# Antibody mutations at the strand surface of a Xanthomonas tail terminator

The binder covers a set of strands on the tail terminator from Xanthomonas, along with the loops beside them. The strands present valines and other hydrophobic side chains, together with threonines and a lysine, while the loops carry prolines and acidic residues. The binder is an antibody Fv. All structures and binding outcomes here are computed predictions, and none comes from an experiment.

Target sequence: MASPRARLRAAMGECLGRIRRVDGFATDAGQAFTLEPGQVDADESAVLTVLITKQQRATQPALVRTHRLTTAAVVIKVPSPPGAEQSELDDAISDVETAFTGQQSRFPQGIEFPQYVSMEPVPPEPGSGWVGAVVTYQSHIPIQ

Starting design: VH: QITLKESGPTLVKPTQTLTLTCTVSGFVLKFNGVHWIRQPPGKALEWLGVIKFADLKYYNAAFMSRLTITKDNSKNQVVLTMNNMDPVDTATYYCARQPFLETRLDYWGQGTLVTVSS VL: DIQMTQSPSSLSASVGDRVTITCKASQDINKKLAWYQQKPGKAPKLLIYDASKRFTGVPDRFSGSGYGTDFTFTISSLQPEDIATYFCQQDYRFPYTFGQGTKLEIK

Structure prediction before any mutation:
């Protein structure tokens, strides 16, 4: 049985995988979704992934003994052709937020539907050829 | 221009704690990983550990009990602390950059030789 | 831990020769293998990553190939400035591990 962290990441990935132009999104970022970003050739393609960045004590007294407040970062890395880099990133960020809309049923019982926390752009390196952002969510997930 | 530079004491006595600082430039430390690797004289490189995005840390199990890696993003500094030094820990210590969402070590510091002796 | 076994441990060749070094991983590491050049008293320099990709500024004479457990590094036409020790390294999982090195000398 997959760990709660893995189940959260997979459920978020199912939502993010929906990001396709043919399905009404502004980008095809969902094509680049992976649970294992280290196995993707990121130099030549976009990367979209979910990383667990923090776990801490649950905020609700009823959950303290059974759950952890879990912070998950949706990481976006897209190629940046000259003249379009910011627009492509803006669209991908909006698509990420849209991808979770109405998708509560994709999350396993006991895993709280992720709540938006923040968005932070990744400062580009000169000549890197990509732009990126981190969109942060929080969810209470079971300990076991 | 991406650079990393190791600094700290070059001579340490047995049982003392080693503290080395890696000062970085040309990339945003918050998002990139910085690894510590050492090379004993005439021997193969040994990976010590990493601190990466969101302060995620991984240590080589062989050193885990006495190794701590921390960073200060505002100072562009990553700090290695290694307790209970022994003469076998004599080596050149390097820091190296892992690009955000990559796994390779693309830029290395020049290294600093640390000698552990009485 | 993933052990990296490199061969040969030393190699002597003439300018213009084709030089080949091999590296074997103790388990499947996909394509996650890097090759480094290290000159005496200097830090390693990345030459090849993901088994076959040349890093920025690396001359075309350096190449790599392989997948899984068996990897090859090639210098197509040895130059005098290529005298160095060469290491392989896996970046498939922590701890990262390195080959013992191949010392390359000019005849």
């Amino acid at each position: 049985m997959a760990s709660p962290r893995a189940r959260l990441r997979a459920a978020m990935g199912e939502c993010l995988g929906r990001i396709r132009r043919v399905d009404g999104f502004a980008t095809d970022a969902g094509q680049a979704f992976t649970l294992e970003p280290g196995q993707v050739d990121a130099d030549e393609s976009a990367v979209l992934t979910v990383l667990i960045t923090k776990q801490q004590r649950a905020t609700q007294p009823a959950l303290v003994r059974t759950h952890r407040l879990t912070t998950a970062a949706v990481v976006i890395k897209v190629p940046s052709p000259p003249g379009a880099e910011q627009s492509e990133l803006d669209d991908a960020i909006s698509d990420v937020e849209t991808a979770f809309t109405g998708q509560q049923s994709r999350f396993p019982q006991g895993i709280e539907f992720p709540q938006y926390v923040s968005m932070e752009p990744v400062p580009p390196e000169p000549g890197s050829g990509w732009v990126g952002a981190v969109v942060t969510y929080q969810s209470h997930i079971p300990i076991q | 221009q991406i650079t990393l530079k190791e600094s700290g004491p070059t001579l340490v006595k047995p049982t003392q704690t080693l503290t080395l600082t890696c000062t970085v430039s040309g990339f945003v430390l918050k998002f990139n990983g910085v690894h510590w690797i050492r090379q004993p004289p005439g021997k193969a490189l040994e990976w010590l550990g990493v601190i990466k995005f969101a302060d995620l840390k991984y240590y080589n199990a062989a050193f885990m009990s006495r190794l701590t890696i921390t960073k200060d993003n505002s100072k562009n500094q990553v700090v290695l602390t290694m307790n209970n030094m022994d003469p076998v820990d004599t080596a050149t210590y390097y820091c190296a950059r892992q690009p955000f969402l990559e796994t390779r070590l693309d830029y290395w510091g020049q290294g600093t030789l640390v000698t552990v002796s009485s | 831990d993933i052990q990296m076994t490199q061969s040969p441990s030393s190699l002597s060749a003439s300018v213009g020769d084709r030089v080949t070094i091999t590296c074997k991983a103790s388990q499947d590491i996909n394509k996650k293998l890097a090759w480094y050049q290290q000159k005496p008293g200097k830090a390693p320099k990345l030459l090849i990553y993901d088994a076959s990709k040349r890093f920025t500024g690396v001359p075309d004479r350096f190449s790599g190939s392989g997948y899984g457990t068996d990897f090859t590094f090639t210098i197509s036409s040895l130059q005098p400035e290529d005298i160095a020790t060469y290491f392989c390294q896996q970046d498939y999982r922590f701890p990262y591990t390195f080959g013992q090195g191949t010392k390359l000398e000019i005849k």

Numbering runs sequentially along each chain, without an antibody numbering scheme. Binder residues are marked VH or VL, and unmarked residues belong to the target. Each candidate is built on and compared with the working design, the best so far, which is initially the starting design.

## CDR-L1 and CDR-H1 beside the target's loops

With VL K31E, predicted affinity is lower. The lysine only grazes target D41, and the glutamate has no lasting contact. The binder also settles differently: VH V28 and VH F31 leave P123, while VH F53 meets L51 and A73 and VH L101 gains a backbone hydrogen bond with K77. An added negative charge near an acidic loop may be unfavorable, though the movement makes the cause hard to isolate. VL K31 stays.

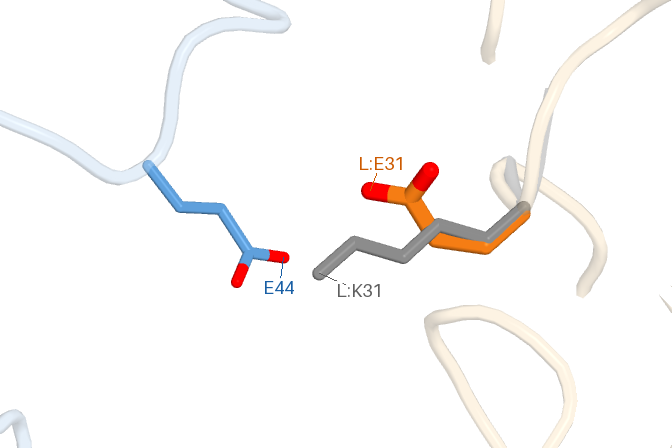
VL K31E near target E44, with the old binder laid onto the new pose, the old side chain in gray, the new one in orange and the target in blue. Here and below, any dashes link polar atoms that lie close in one sampled model; the text follows the consensus of the predictions, so the two can differ.

VH F27Y leaves the modelled interaction about the same. Either ring lies just at the edge of target E125, so the added hydroxyl appears to find no useful partner. VH K30 gains some packing against E120, but the mutation is not kept.

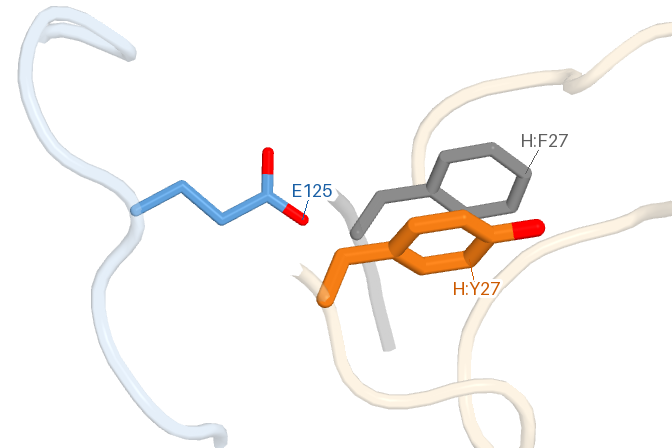
VH F27Y beside target E125.

The predicted effect of VL N30S is neutral. Neither asparagine nor serine holds a contact with the target from this CDR-L1 position, and the starting design remains the working design.

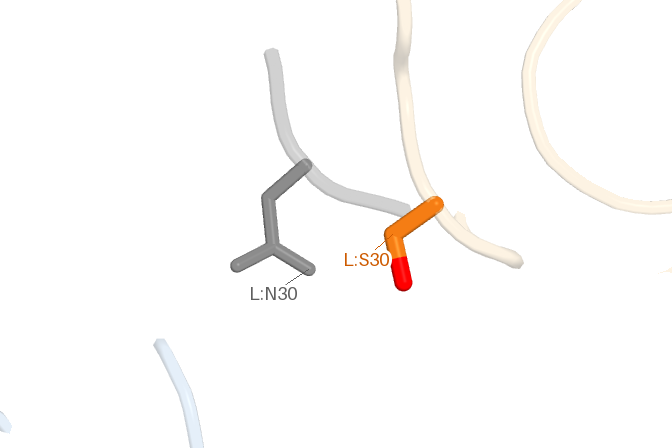
VL N30S, with no target residue near enough to be drawn.

## CDR-H2 and CDR-H3 over the strands

The candidate carrying VH A54Q is expected to be a stronger binder. Alanine simply rests against target T53. Glutamine keeps that packing and adds hydrogen bonds to T53 and T136, its amide being a natural partner for threonine hydroxyls. Nearby, VH F31 gains contact with V134, and VH F53 with L51 and V75. The polar bonds and the added packing probably both contribute, and this candidate becomes the working design.

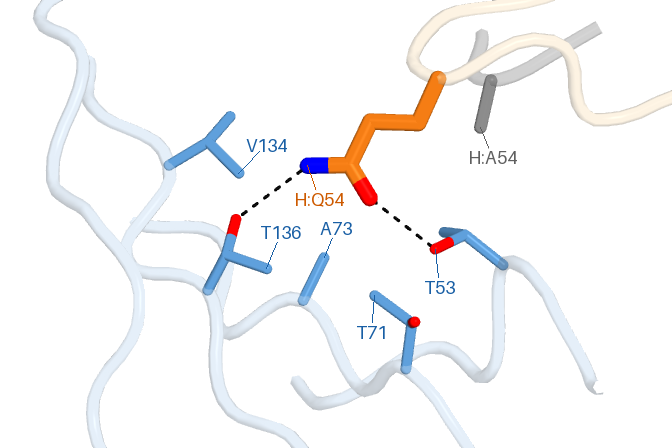
VH A54Q with target T53, T71, A73, V134 and T136.

VH F100E makes the modelled interaction weaker. The phenylalanine in CDR-H3 lies against target V75, V122, W130 and V134 and has a backbone hydrogen bond with K77. Glutamate retains only the V122 contact. VH F31 also loses V134, and the salt bridges from VH R104 to D43 and from VL K53 to D41 disappear. A carboxylate is costly to bury among hydrophobic groups and cannot cover them as a ring does, which likely explains the result. VH F100 is retained.

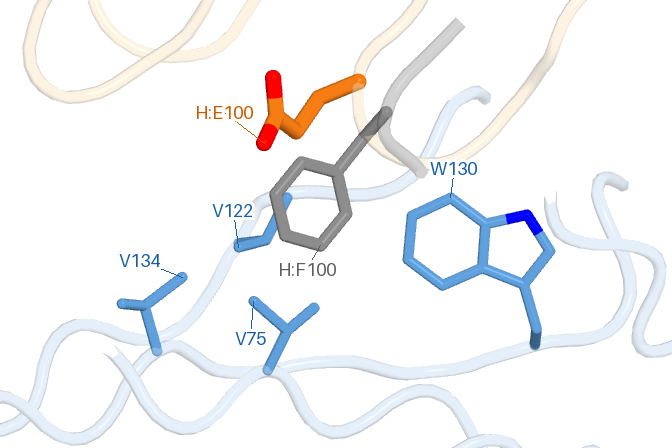
VH F100E among target V75, V122, W130 and V134.

For VH Q54N, the predicted effect is negative. Asparagine still lies against target T53, but the hydrogen bonds to T53 and T136 are gone, as is the contact between VH F53 and V75. Asparagine offers the same amide on a side chain one methylene shorter, so reach seems to matter here. The working design keeps glutamine.

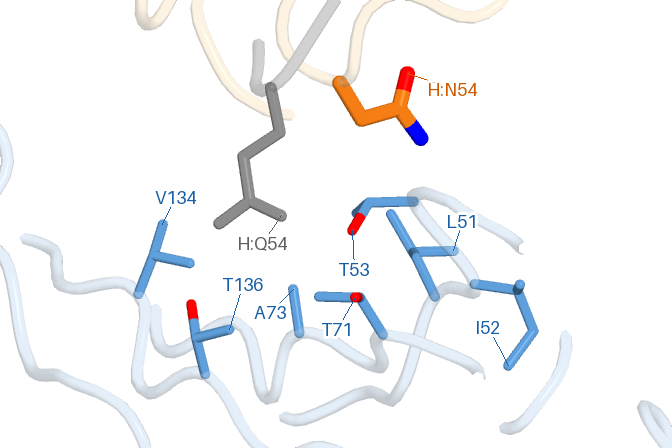
VH Q54N facing target T53, T136 and neighboring strand residues.

Predicted affinity is essentially unchanged by VH L56I. Leucine skims target I52 and T53, whereas isoleucine, which branches closer to the backbone, sits more firmly against T53. The closer fit brings no evident advantage, and leucine stays.

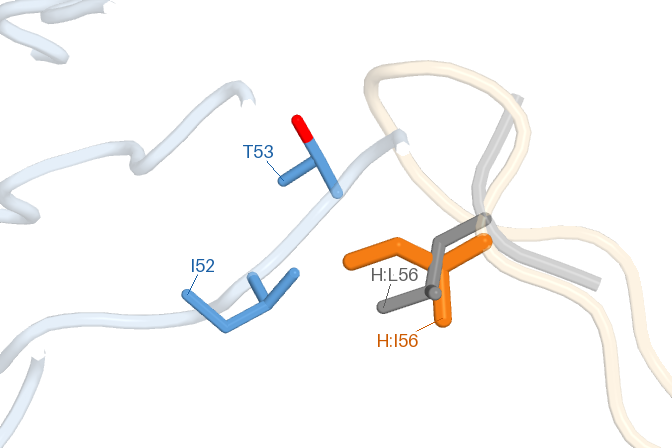
VH L56I next to target I52 and T53.

## Around the acidic loop residues

VH R104L has a neutral predicted effect. Arginine forms a salt bridge with target D43, and leucine makes no persistent contact. Ion pairs at the edge of an interface often add little because water solvates the separate charges well, which may be the case here. The mutation is set aside.

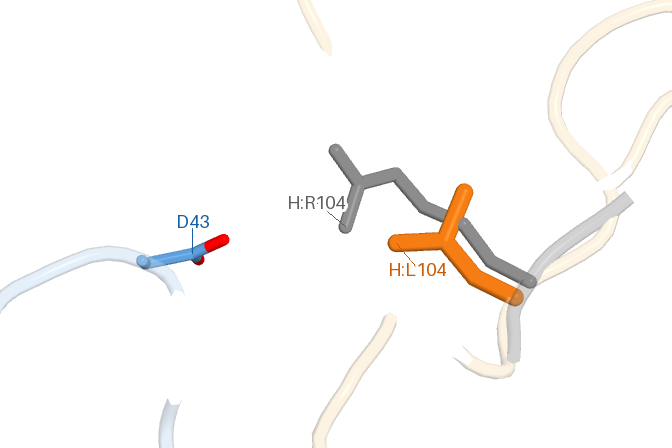
VH R104L near target D43.

VH F27Y, now made alongside VH Q54, again leaves predicted affinity about where it was. The phenylalanine brushes target E125, and the tyrosine does not keep even that contact. This ring appears to contribute little directly, and the working design is unchanged.

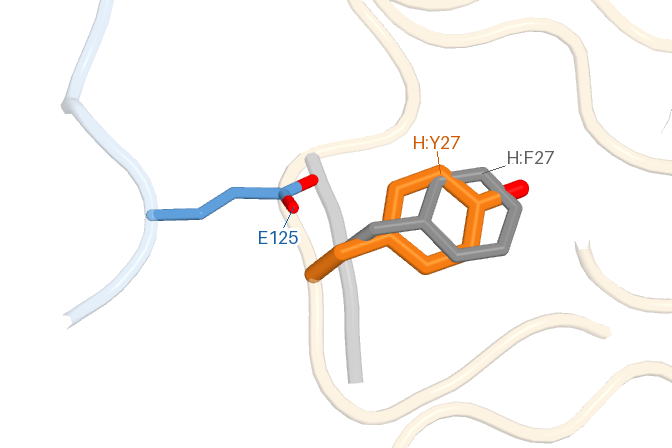
VH F27Y and target E125.

With the framework mutation VL Y49F, the modelled interaction is about as strong as before. Removing the hydroxyl removes a hydrogen bond to target D43 and leaves the ring in only faint contact. Together with VH R104L, this suggests that neither bond to D43 is important by itself. VL Y49 stays.

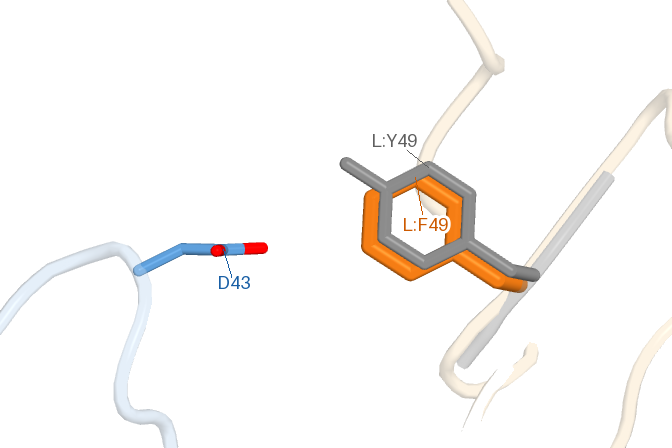
VL Y49F beside target D43.

## CDR-H2 and the other loops around the strands

The combination VH V28S/Q54A/R104Q is expected to be a weaker binder. VH S28 lacks the valine's packing against target P123, VH A54 touches T53 without hydrogen bonding to it or to T136, and VH Q104 gives up the D43 salt bridge. VH F53 also loses V75, and VH L101 loses V47. The earlier single mutations make VH Q54A the likeliest cause, although this candidate cannot separate the three. None is carried forward.

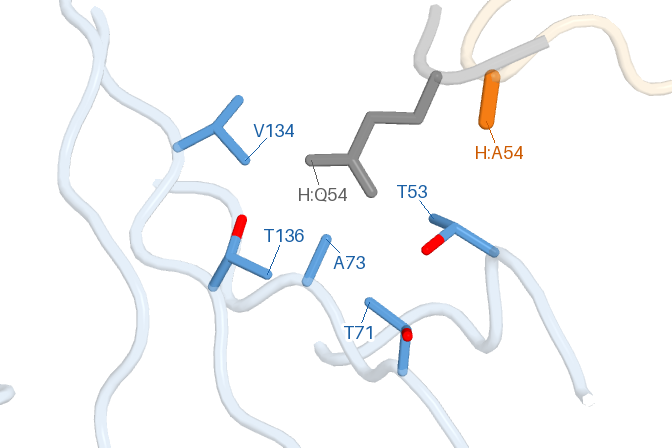
VH Q54A with target T53, T71, A73, V134 and T136.

With VH F53L, predicted affinity is higher. Phenylalanine presses against target L51, T53 and V75, while the smaller leucine only lightly meets T53 and A73. Elsewhere, VH F100 gains packing against K77. The contacts at the mutated position do not explain the gain, though less bulk may let the neighboring loops settle better. VH L53 enters the working design.

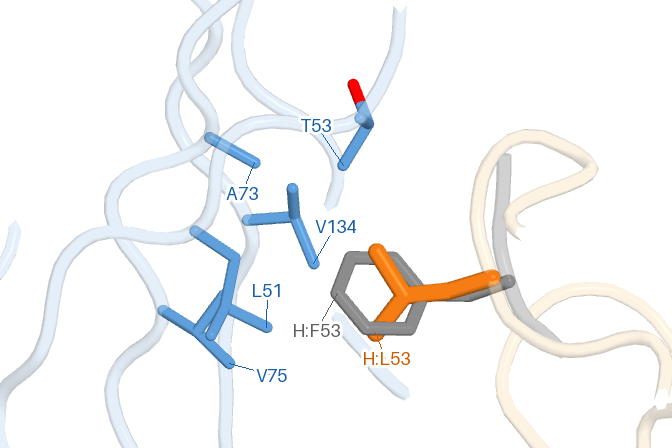
VH F53L over target L51, T53, A73, V75 and V134.

VH K52L/L101G together with VL F94Y has a positive predicted effect. VH position 52 and VL position 94 have no stable contact with the target before or after. VH L101 lies against V47, V75 and K77, which the glycine scarcely reaches.

New packing appears elsewhere, between VH F100 and G132, VH L56 and T53, and VH I2 and E125. Target D43 loses its bonds to VH R104 and VL Y49, but it is also no longer close to the like charge of VH E102. Glycine may give CDR-H3 the freedom to seat its phenylalanine more fully, yet no single mutation can be credited. All three are carried forward.

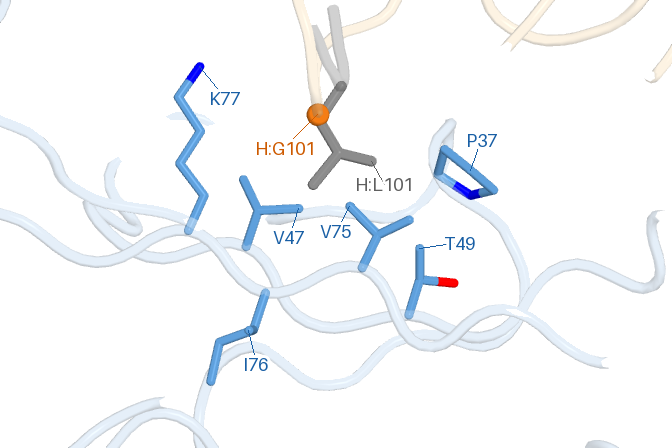
VH L101G with target P37, V47, T49, V75, I76 and K77.

## The target's P123 and E125 loop

VH V28I makes no appreciable difference to predicted affinity. Valine rests on target P123, whereas isoleucine, despite its extra carbon, holds no regular contact. VH I2 also parts from E125. Both contacts therefore look dispensable, and the working design keeps valine.

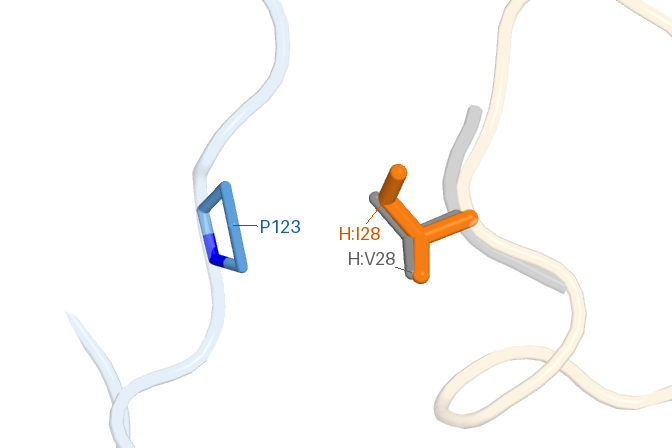
VH V28I beside target P123.

The VH R97Y candidate is expected to bind about as well as the working design. A tyrosine hydrogen bond replaces the arginine's salt bridge to target E125, while VH I2 loses E125 and VH V28 loses P123. A neutral donor seems able to stand in for the positive charge, but it offers no gain and is not adopted.

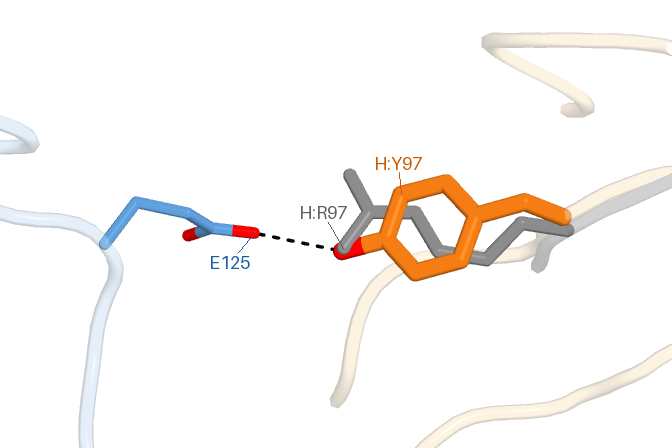
VH R97Y facing target E125.

## Around target T53 and K77

With VH L56T/G101A/E102L, the modelled interaction gets weaker. VH L56 covers target L51 and T53, whereas threonine makes only glancing contact with I52 and T53. VH A101 gains packing against K77, but VH L102 trades the glutamate's salt bridge to K77 for contact with A42.

The backbone hydrogen bond between VH F100 and K77 is lost too, as are the contacts of VH I2 with E125 and VH V28 with P123, while VL K31 gains packing against D41. Taking polar partners away from K77 is a plausible cause, though the three mutations are not tested separately. The working design stays as it is.

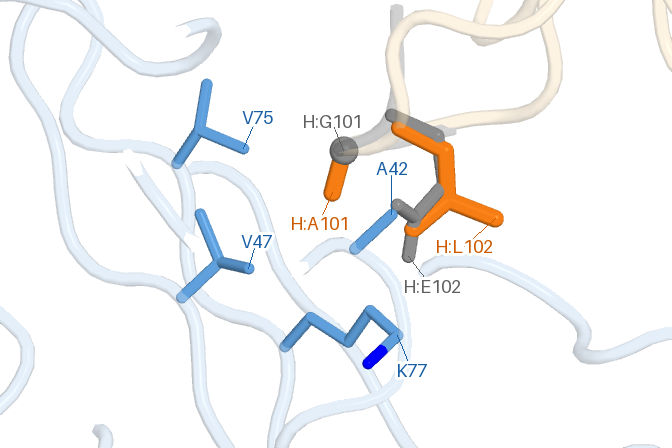
VH G101A/E102L with target A42, V47, V75 and K77.

## The whole interface

The best design overall carries VH K52L/F53L/A54Q/L101G and VL F94Y. Its predicted affinity is far higher than that of the starting design, and its interface is modelled with confidence.

Final design: VH: QITLKESGPTLVKPTQTLTLTCTVSGFVLKFNGVHWIRQPPGKALEWLGVILLQDLKYYNAAFMSRLTITKDNSKNQVVLTMNNMDPVDTATYYCARQPFGETRLDYWGQGTLVTVSS VL: DIQMTQSPSSLSASVGDRVTITCKASQDINKKLAWYQQKPGKAPKLLIYDASKRFTGVPDRFSGSGYGTDFTFTISSLQPEDIATYFCQQDYRYPYTFGQGTKLEIK

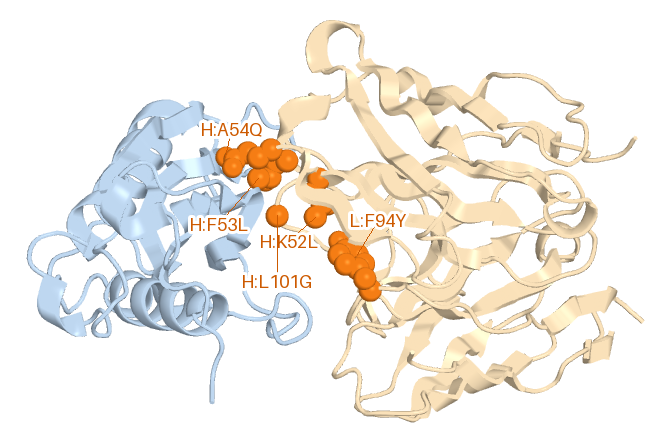
The whole final complex, with the target in pale blue, the binder in pale orange and the side chains that differ from the start as orange spheres.

The predictions favor a binder that covers the hydrophobic patch on the strands and offers polar partners beside it. The clearest preferences are phenylalanine at VH 100, against V75, V122, W130 and V134, and glutamine at VH 54, long enough to hydrogen bond to T53 and T136. Leucine is preferred to phenylalanine at VH 53. Glycine at VH 101, a glutamate at VH 102 paired with K77, and a hydrophobic side chain at VH 56 fit the results, but their support comes from combined mutations. VH K30 pairs with E120 and VH F31 covers V122, P123 and V134, although neither is varied.

Individual contacts with D43, P123 and E125 appear more forgiving. The changes to avoid, on these predictions, are an acid at VH 100 or VL 31, a shorter side chain at VH 54, and probably any combination that strips K77 of its polar partners.